# Minibinder design against Treponema TfoX

The target is competence protein TfoX from an unclassified Treponema, possibly a single domain of it.

Target sequence: MTSVRDLANIGSVVAAELESVGIETAEELRALGSVRAGIVLKANHFHVCASKLYGLEGAIRGVRWHDIPEDERRRLRRELEGFGGDSQG

Starting binder: PPSRAELFMLHLRFVRRVLRGEPPFSRAEIEEARRLNRSPLFGGDPTFEQYLAEAERELERAAA

Predicted structure:
Amino acid sequence: MTSVRDLANIGSVVAAELESVGIETAEELRALGSVRAGIVLKANHFHVCASKLYGLEGAIRGVRWHDIPEDERRRLRRELEGFGGDSQG
Amino acid sequence: PPSRAELFMLHLRFVRRVLRGEPPFSRAEIEEARRLNRSPLFGGDPTFEQYLAEAERELERAAA
């Protein structure tokens, strides 16, 4: 099992946030997905900006976040905002 | 009804139990998780469905 602390694109602050909400391994993060992980973080009062969202997705894919196609990054933002409409906009 | 965040926290707890090799889920837990996975908020996640199917197989083996 690979700790989220060991993932590219995941700094120590984000790793600690993920661990605090129970997302400890890369496999757990991957199974949940970047958007849903972001929503869980927001529900636990952590700020989730676009760059954090992209970092989560890059870590899941095993690529640097800027290697994620721009149209896919826009889709991720839209999904996060759509799910976040009930909790925070 | 639970919020979107509450549903995703439940999903995470289920995933952690499967990935960490924790004890098998009850049939009631599997049925509830399948109901939640069909929710529009989940979007019918096929990865989650795979974890549910594995949990169900483990439950059937334990019952045999």

All structures and binding effects described here were computed, and none was measured.

## Helix 1 and the target's R36, I39 and F83

Trial 1, R4S/F8W/R16F/R20I, ranked lower than the starting design. In that design, binder R4 hydrogen-bonded to the backbone of target F83, and binder F8 lay against target R36 and I39. Binder R16 and R20 both formed salt bridges with target E24, and R20 also with E28. The variant had no reliable binding pose, possibly because it removed the positive charges facing this acidic patch.

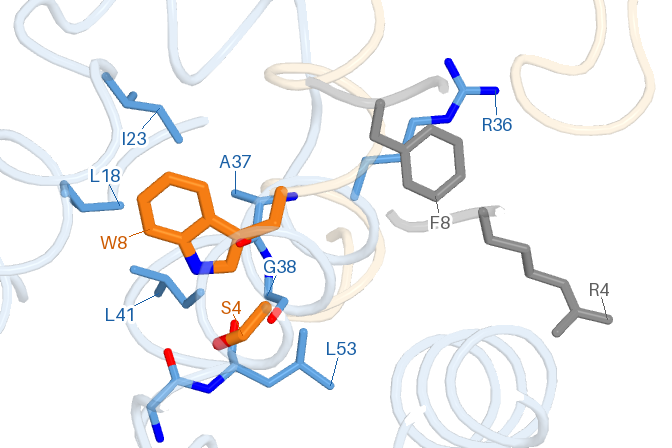
F8W and R4S, overlaid on the earlier pose near target I23, R36 and L41, with old side chains gray, new ones orange and target residues blue. Throughout, dashed lines are the polar contacts of just the one model drawn; a bond that most other predictions lack is treated as absent in the text.

Trial 2, R4T/F8L/M9R/A53R, also scored below the start. The mutations shortened R4, removed the ring of F8 and put a charge where binder M9 had touched target V40; A53, in helix 3, had no stable contact. The complex could not be modelled confidently, perhaps because arginine makes a poor partner for valine.

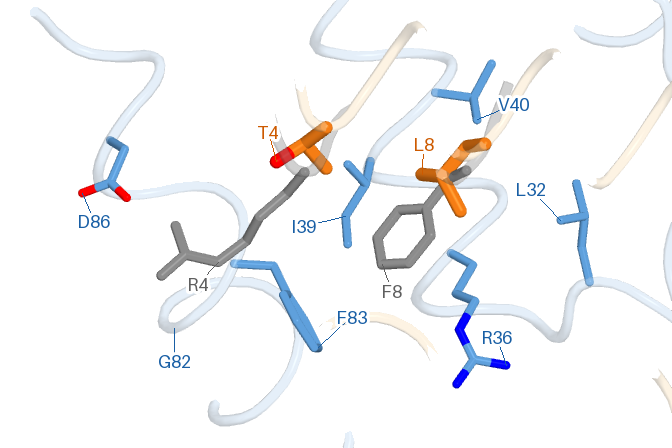
F8L and R4T beside target R36, I39, V40 and F83.

In trial 3, R4S/F8L/V15F/L41P gave a predicted loss. Binder V15 had rested on target A31, where a ring may have been too bulky, and proline would have constrained the loop at L41, which only grazed target R36. With no dependable pose, these effects could not be separated from those at positions 4 and 8.

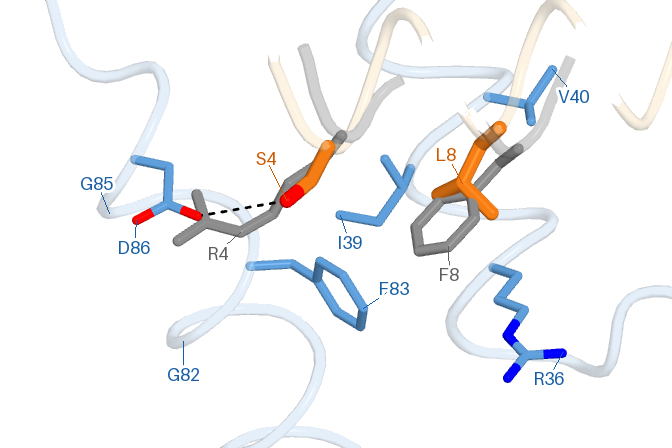
F8L and R4S near target R36, I39 and F83.

Trial 4, R4D/L10E/H11M/D45Y, ranked higher than the start and became the current lead. In the binder's loop, Y45 packed against target R36 in place of the salt bridge made by D45; a ring can lie along arginine's long side chain and flat charged tip. D4 lost the hydrogen bond to target F83, M11 did not hold the contact H11 had made with target L32, and position 10 remained without a steady partner.

Elsewhere, binder A5 and F8 gained contact with target V40, and binder M9 with target G22. Binder L12 left G22, while R16 lost its packing on target E28 and R20 its salt bridge there. The added nonpolar contact may have outweighed the lost polar bonds, but no single mutation could be credited.

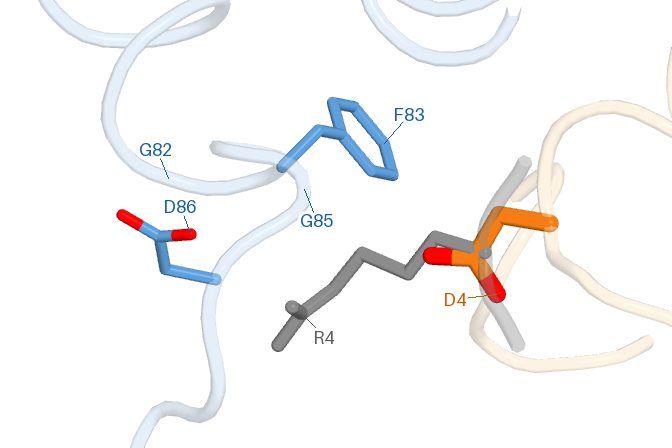
R4D near target G82, F83 and D86.

## The binder's contacts around target E27, E28 and A31

Trial 5, F8Y/R16E/L19F/L41F, scored far below the current lead. In the lead, binder F8 sat among target R36, I39, V40 and F83, while binder R16 hydrogen-bonded to the backbone of target G22 and paired with E28. Binder L19 touched target E27, and L41 touched F83. No credible pose emerged. Besides enlarging both leucines, the variant risked burying a hydroxyl at position 8 and placing like charges together at position 16.

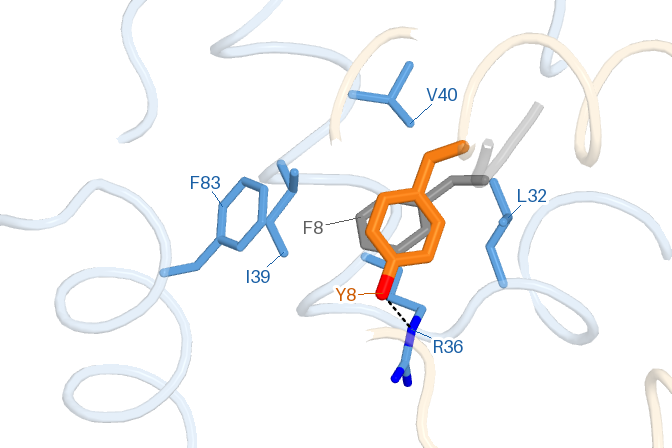
F8Y among target L32, R36, I39, V40 and F83.

A5V/L19K/F42Y/F48M, in trial 6, produced a large predicted loss. Binder A5 had met target V40, F42 had packed on target R36 and hydrogen-bonded to it through the backbone, and F48 had touched target A31. Lysine at position 19 might have paired with target E27, but the pose was too uncertain to show this or to explain the loss.

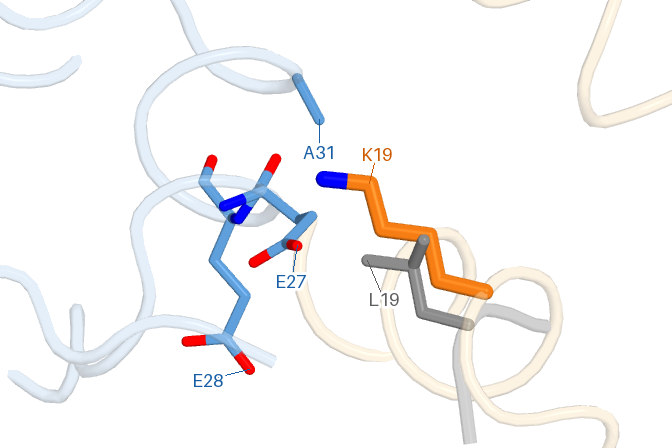
L19K, overlaid on the earlier pose, near target E27, E28 and A31.

Trial 7, F8Y/L19R/T47W/F48L, ranked much lower than the current lead. Binder T47 and F48, in helix 3, had both contacted target A31, and the mutations greatly enlarged one while shrinking the other. No well-defined complex was predicted. A positive charge offered to target E27 from position 19 did not make up for the other changes, and may itself have hurt.

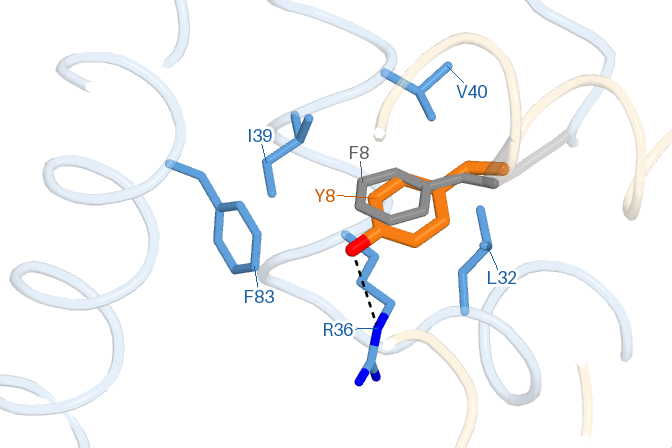
F8Y beside target R36, I39, V40 and F83.

In trial 8, R16E/L19K/L41F/F48H was predicted to be strongly deleterious, and its placement on the target was unresolved. Binder F8 was intact this time, so other changes were enough to upset the model. Glutamate at position 16 could neither donate the hydrogen bond to target G22 nor pair with E28, making it a plausible cause, though the contacts with target E27, F83 and A31 were all altered too.

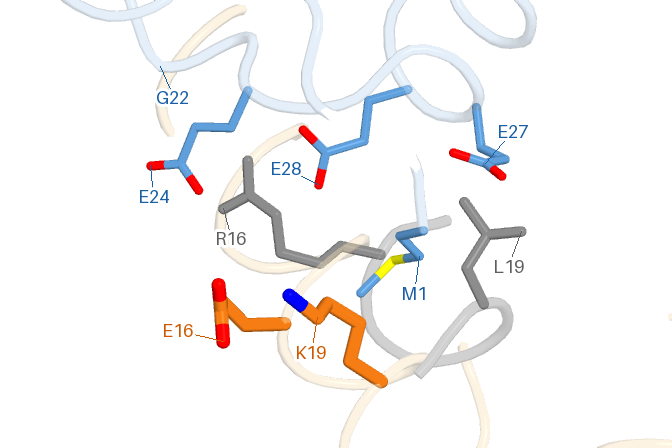
L19K and R16E, overlaid on the earlier pose, near target G22, E24, E27 and E28.

Trial 9, G43R/T47I, scored above the current lead and replaced it. Binder I47 kept the contact with target A31, exchanging threonine's hydroxyl for a nonpolar group suited to alanine. Position 43 had no steady target contact before or after, but nearby Y45 gained a hydrogen bond to the backbone of target A31. Either mutation might have helped seat the loop.

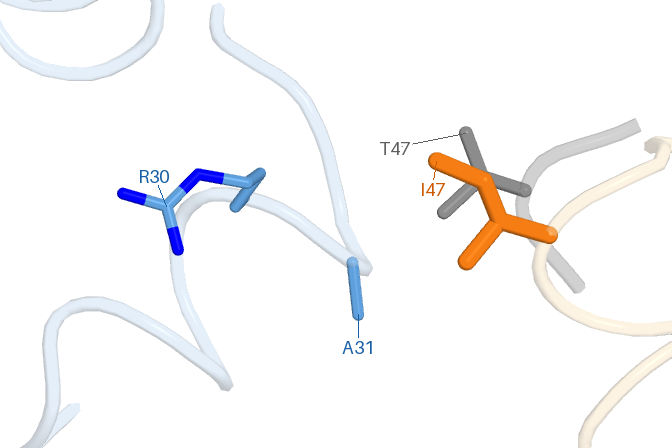
T47I next to target R30 and A31.

## The middle of helix 1 and the binder's loop

F8W/L12I/R16Q/I47V ranked far lower than the current lead in trial 10. Binder L12 had fitted against target I23, E28 and L32, and isoleucine moved its branch closer to the backbone. Tryptophan enlarged position 8, glutamine removed the charge facing target E28, and valine shortened the side chain on target A31. The model gave no trustworthy pose from which to apportion the loss.

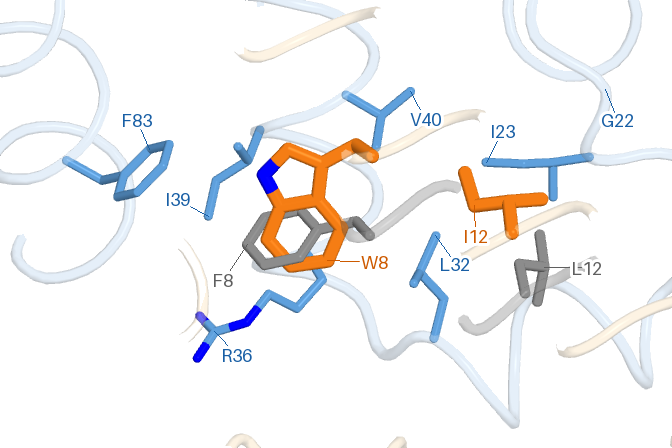
F8W and L12I near target I23, L32, R36 and I39.

Trial 11, F8I/L12F, gave a predicted loss. Binder I8 still touched target R36, I39 and V40 but no longer reached F83, while F12 kept the leucine's partners and added target G22. Binder R16, L19 and R20 gained contacts with target E28, although R16 lost its salt bridge there. Binder A5 left target V40 and M9 left G22. The pattern suggested that helix 1 had shifted toward the acidic patch at the expense of its nonpolar packing.

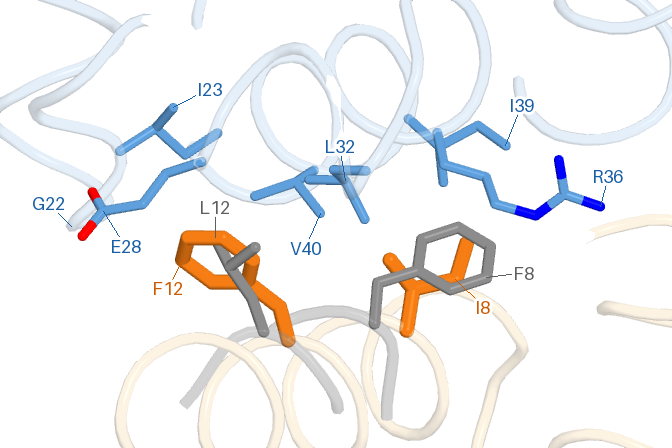
F8I and L12F against target G22, I23, L32, I39 and V40.

Trial 12, D4M/M9R/F42S/Y45W, scored well below the current lead, a large loss. Binder M4 gained packing on target I39 and F83, but R9 gave up the methionine's contacts with target G22, I23 and V40 and only brushed V21 and N44. Binder S42 traded packing on target R36 for a backbone hydrogen bond. W45 lay against target L32 and R36 without the tyrosine's hydrogen bond to A31.

Binder A5, L41 and I47 also lost their contacts with target V40, F83 and A31, respectively. New contacts from binder R16 and L19 to target E28, and from R43 to F83, apparently did not compensate.

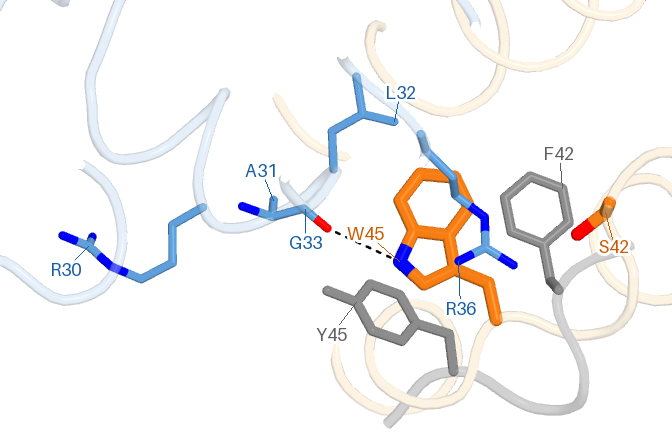
Y45W and F42S near target A31, L32 and R36.

## Helix 3, away from the target

In trial 13, E58R ranked far higher than the current lead and was carried forward. Neither residue at this position made steady contact with the target, so the contacts did not explain the gain. The charge reversal might have affected the binder's own fold or its long-range attraction to the target's acidic residues, but both ideas were conjecture.

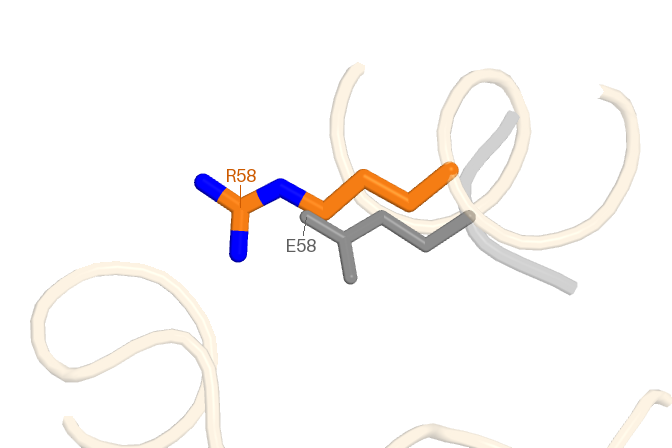
E58R, with no target residue close enough to be drawn.

## The surface from target A31 to V40

Trial 14, A5D/V15L/L41A/Y45F, was predicted to be strongly deleterious relative to the current lead. Binder Y45 had packed on target A31 and R36 while hydrogen-bonding to the A31 backbone, and phenylalanine lacks the hydroxyl for such a bond. The variant also put a charge by target V40, added bulk by A31 and shortened the side chain touching F83. It yielded no convincing pose.

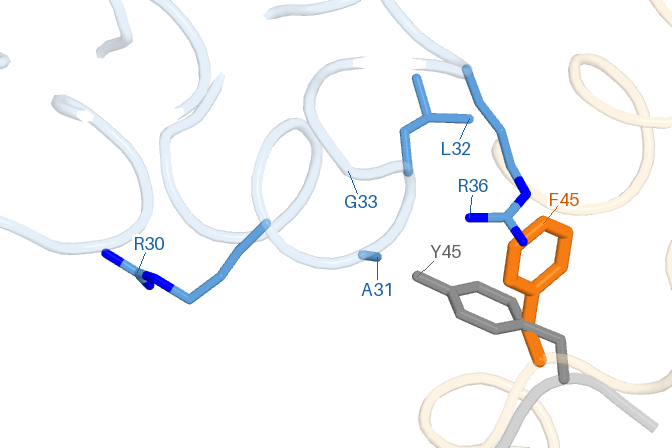
Y45F, overlaid on the earlier pose, near target A31, L32 and R36.

A large predicted loss followed M9L/M11A in trial 15. Binder L9 kept target V40 but lost G22, and A11 gave up the contact that M11 had with target L32 in the current lead. Binder F8 picked up L32, and L41 and F42 engaged target R36, but Y45 lost both its packing and its hydrogen bond at target A31. One or both methionines may therefore have helped hold the binder in a position that suited Y45.

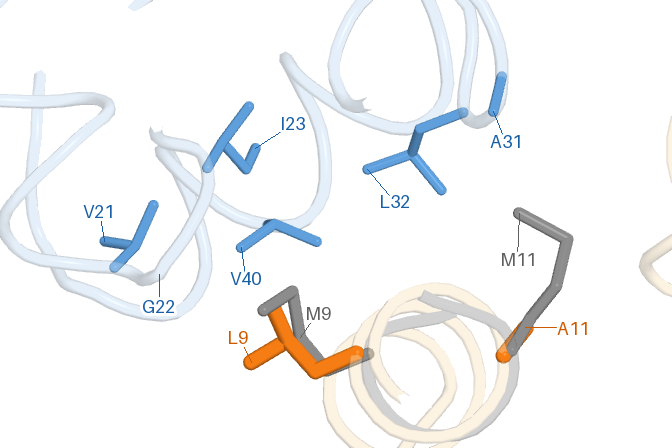
M9L and M11A near target G22, A31, L32 and V40.

Trial 16, F8Y/M9Y/M11V/Y45M, ranked much lower than the current lead, without a reliable pose. The flexible methionines that had met target G22, V40 and L32 became a rigid ring and a short branched side chain. Position 8 gained a hydroxyl, and position 45 lost the ring and hydroxyl facing target R36 and A31. Any of these changes could have spoiled the fit.

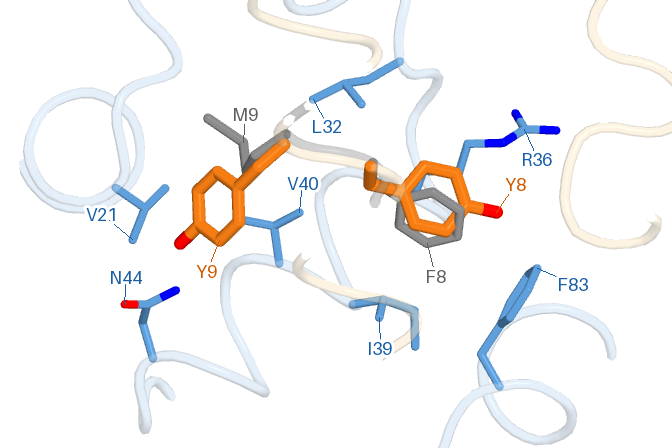
F8Y and M9Y, overlaid on the earlier pose, near target V21, I39, V40 and F83.

In trial 17, F8I/R20M/L41M/Y45H scored below the current lead. Binder I8 again missed target F83, though it gained L32, and M41 spread across target R36, I39 and F83. Binder H45 merely grazed R36 and lost A31. M20, replacing an arginine that had scarcely touched target E24, joined L19 on target M1. Binder F42 and F48 gained contacts with target R36 and A31, while M11 and V15 lost L32 and A31. The new packing seemed a poor exchange for the old central contacts.

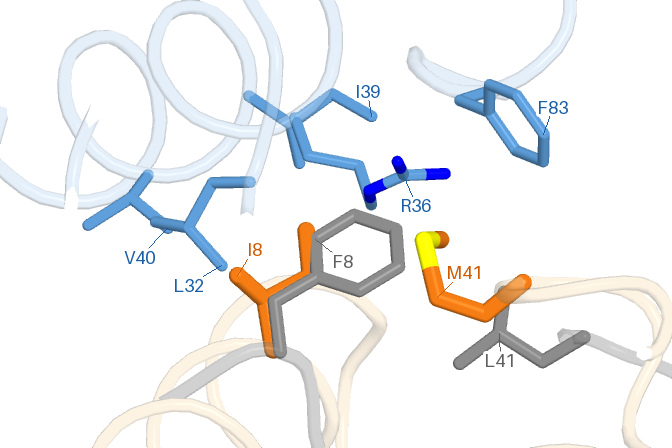
F8I and L41M beside target R36, I39, V40 and F83.

L12Y/Y45F, in trial 18, ranked far lower than the current lead and could not be placed confidently. It added a polar ring where binder L12 had met target I23, E28 and L32, and removed the hydroxyl facing target A31. Phenylalanine at position 12 had retained a pose in trial 11, hinting that bulk alone was not the cause, although the accompanying mutations differed.

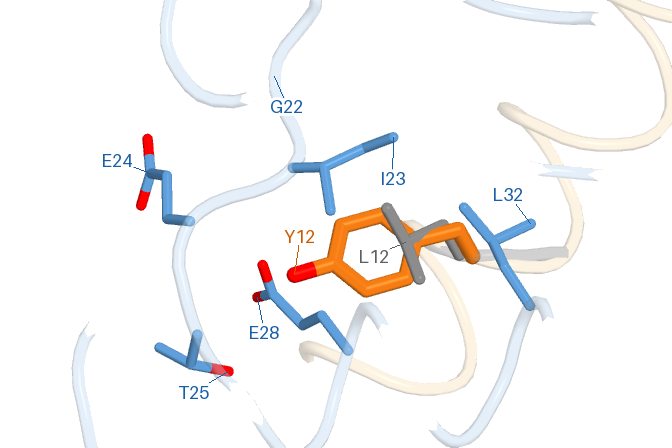
L12Y, overlaid on the earlier pose, near target I23, E28 and L32.

Trial 19, A5G/F8Y/R16F/Y45F, brought a large predicted loss. Glycine removed the methyl group touching target V40 and may have loosened helix 1, while the phenylalanines removed the polar groups that had engaged target G22, E28 and A31. As with every variant carrying F8Y or Y45F, the pose was unreliable, though neither mutation was tried alone.

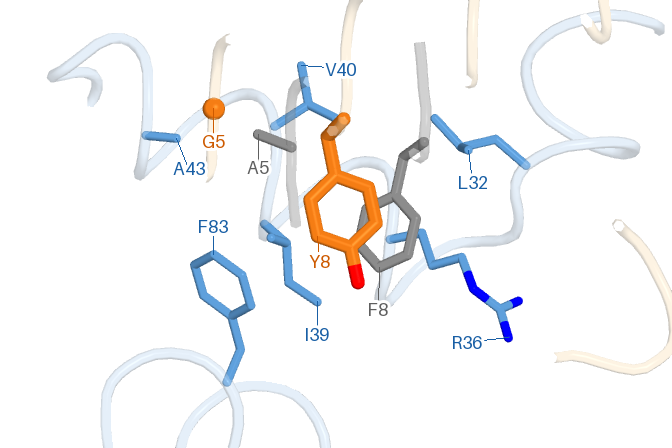
F8Y and A5G near target I39, V40, A43 and F83.

## What the predictions favor against TfoX

The best design came from trial 13 and carried R4D/L10E/H11M/G43R/D45Y/T47I/E58R. It ranked far higher than the start, with a confidently predicted interface.

Final binder: PPSDAELFMEMLRFVRRVLRGEPPFSRAEIEEARRLNRSPLFRGYPIFEQYLAEAERRLERAAA

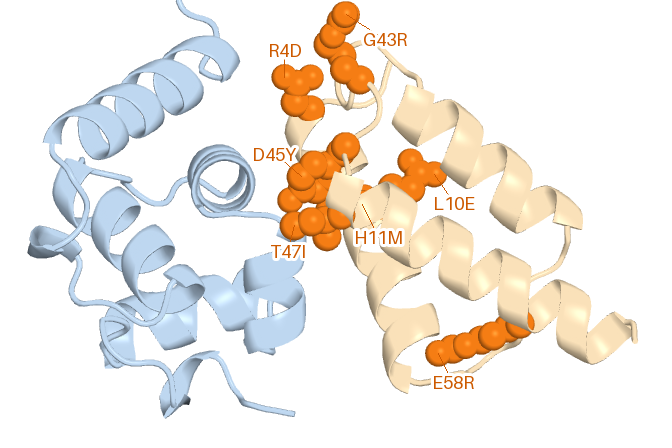
The final complex, with the target pale blue, the binder pale orange and side chains that differ from the start as orange spheres.

The predictions favored a mostly nonpolar face on binder helix 1. Phenylalanine at position 8 spanned target R36, I39, V40 and F83, flanked by a small A5 on V40 and the loop's L41 on F83. Flexible methionines suited position 9, against target G22 and V40, and position 11, against L32. Medium-sized aliphatic residues completed the surface, with binder L12 on target I23, E28 and L32, L19 on E27, and V15 and I47 on A31.

The favored polar contacts came from arginine at binder position 16, which engaged the target's G22 backbone and E28, and tyrosine at 45, which packed on R36 and hydrogen-bonded to the A31 backbone. Arginine at 58 was also favored despite lying off the interface, and was the only mutation tested alone.

The predictions argued against replacing binder F8, removing the positive charge at 16, changing Y45, or putting charged or bulky residues at 9 and 19. Because those changes always came with others, they are cautions about combinations, and the cost of each remains uncertain.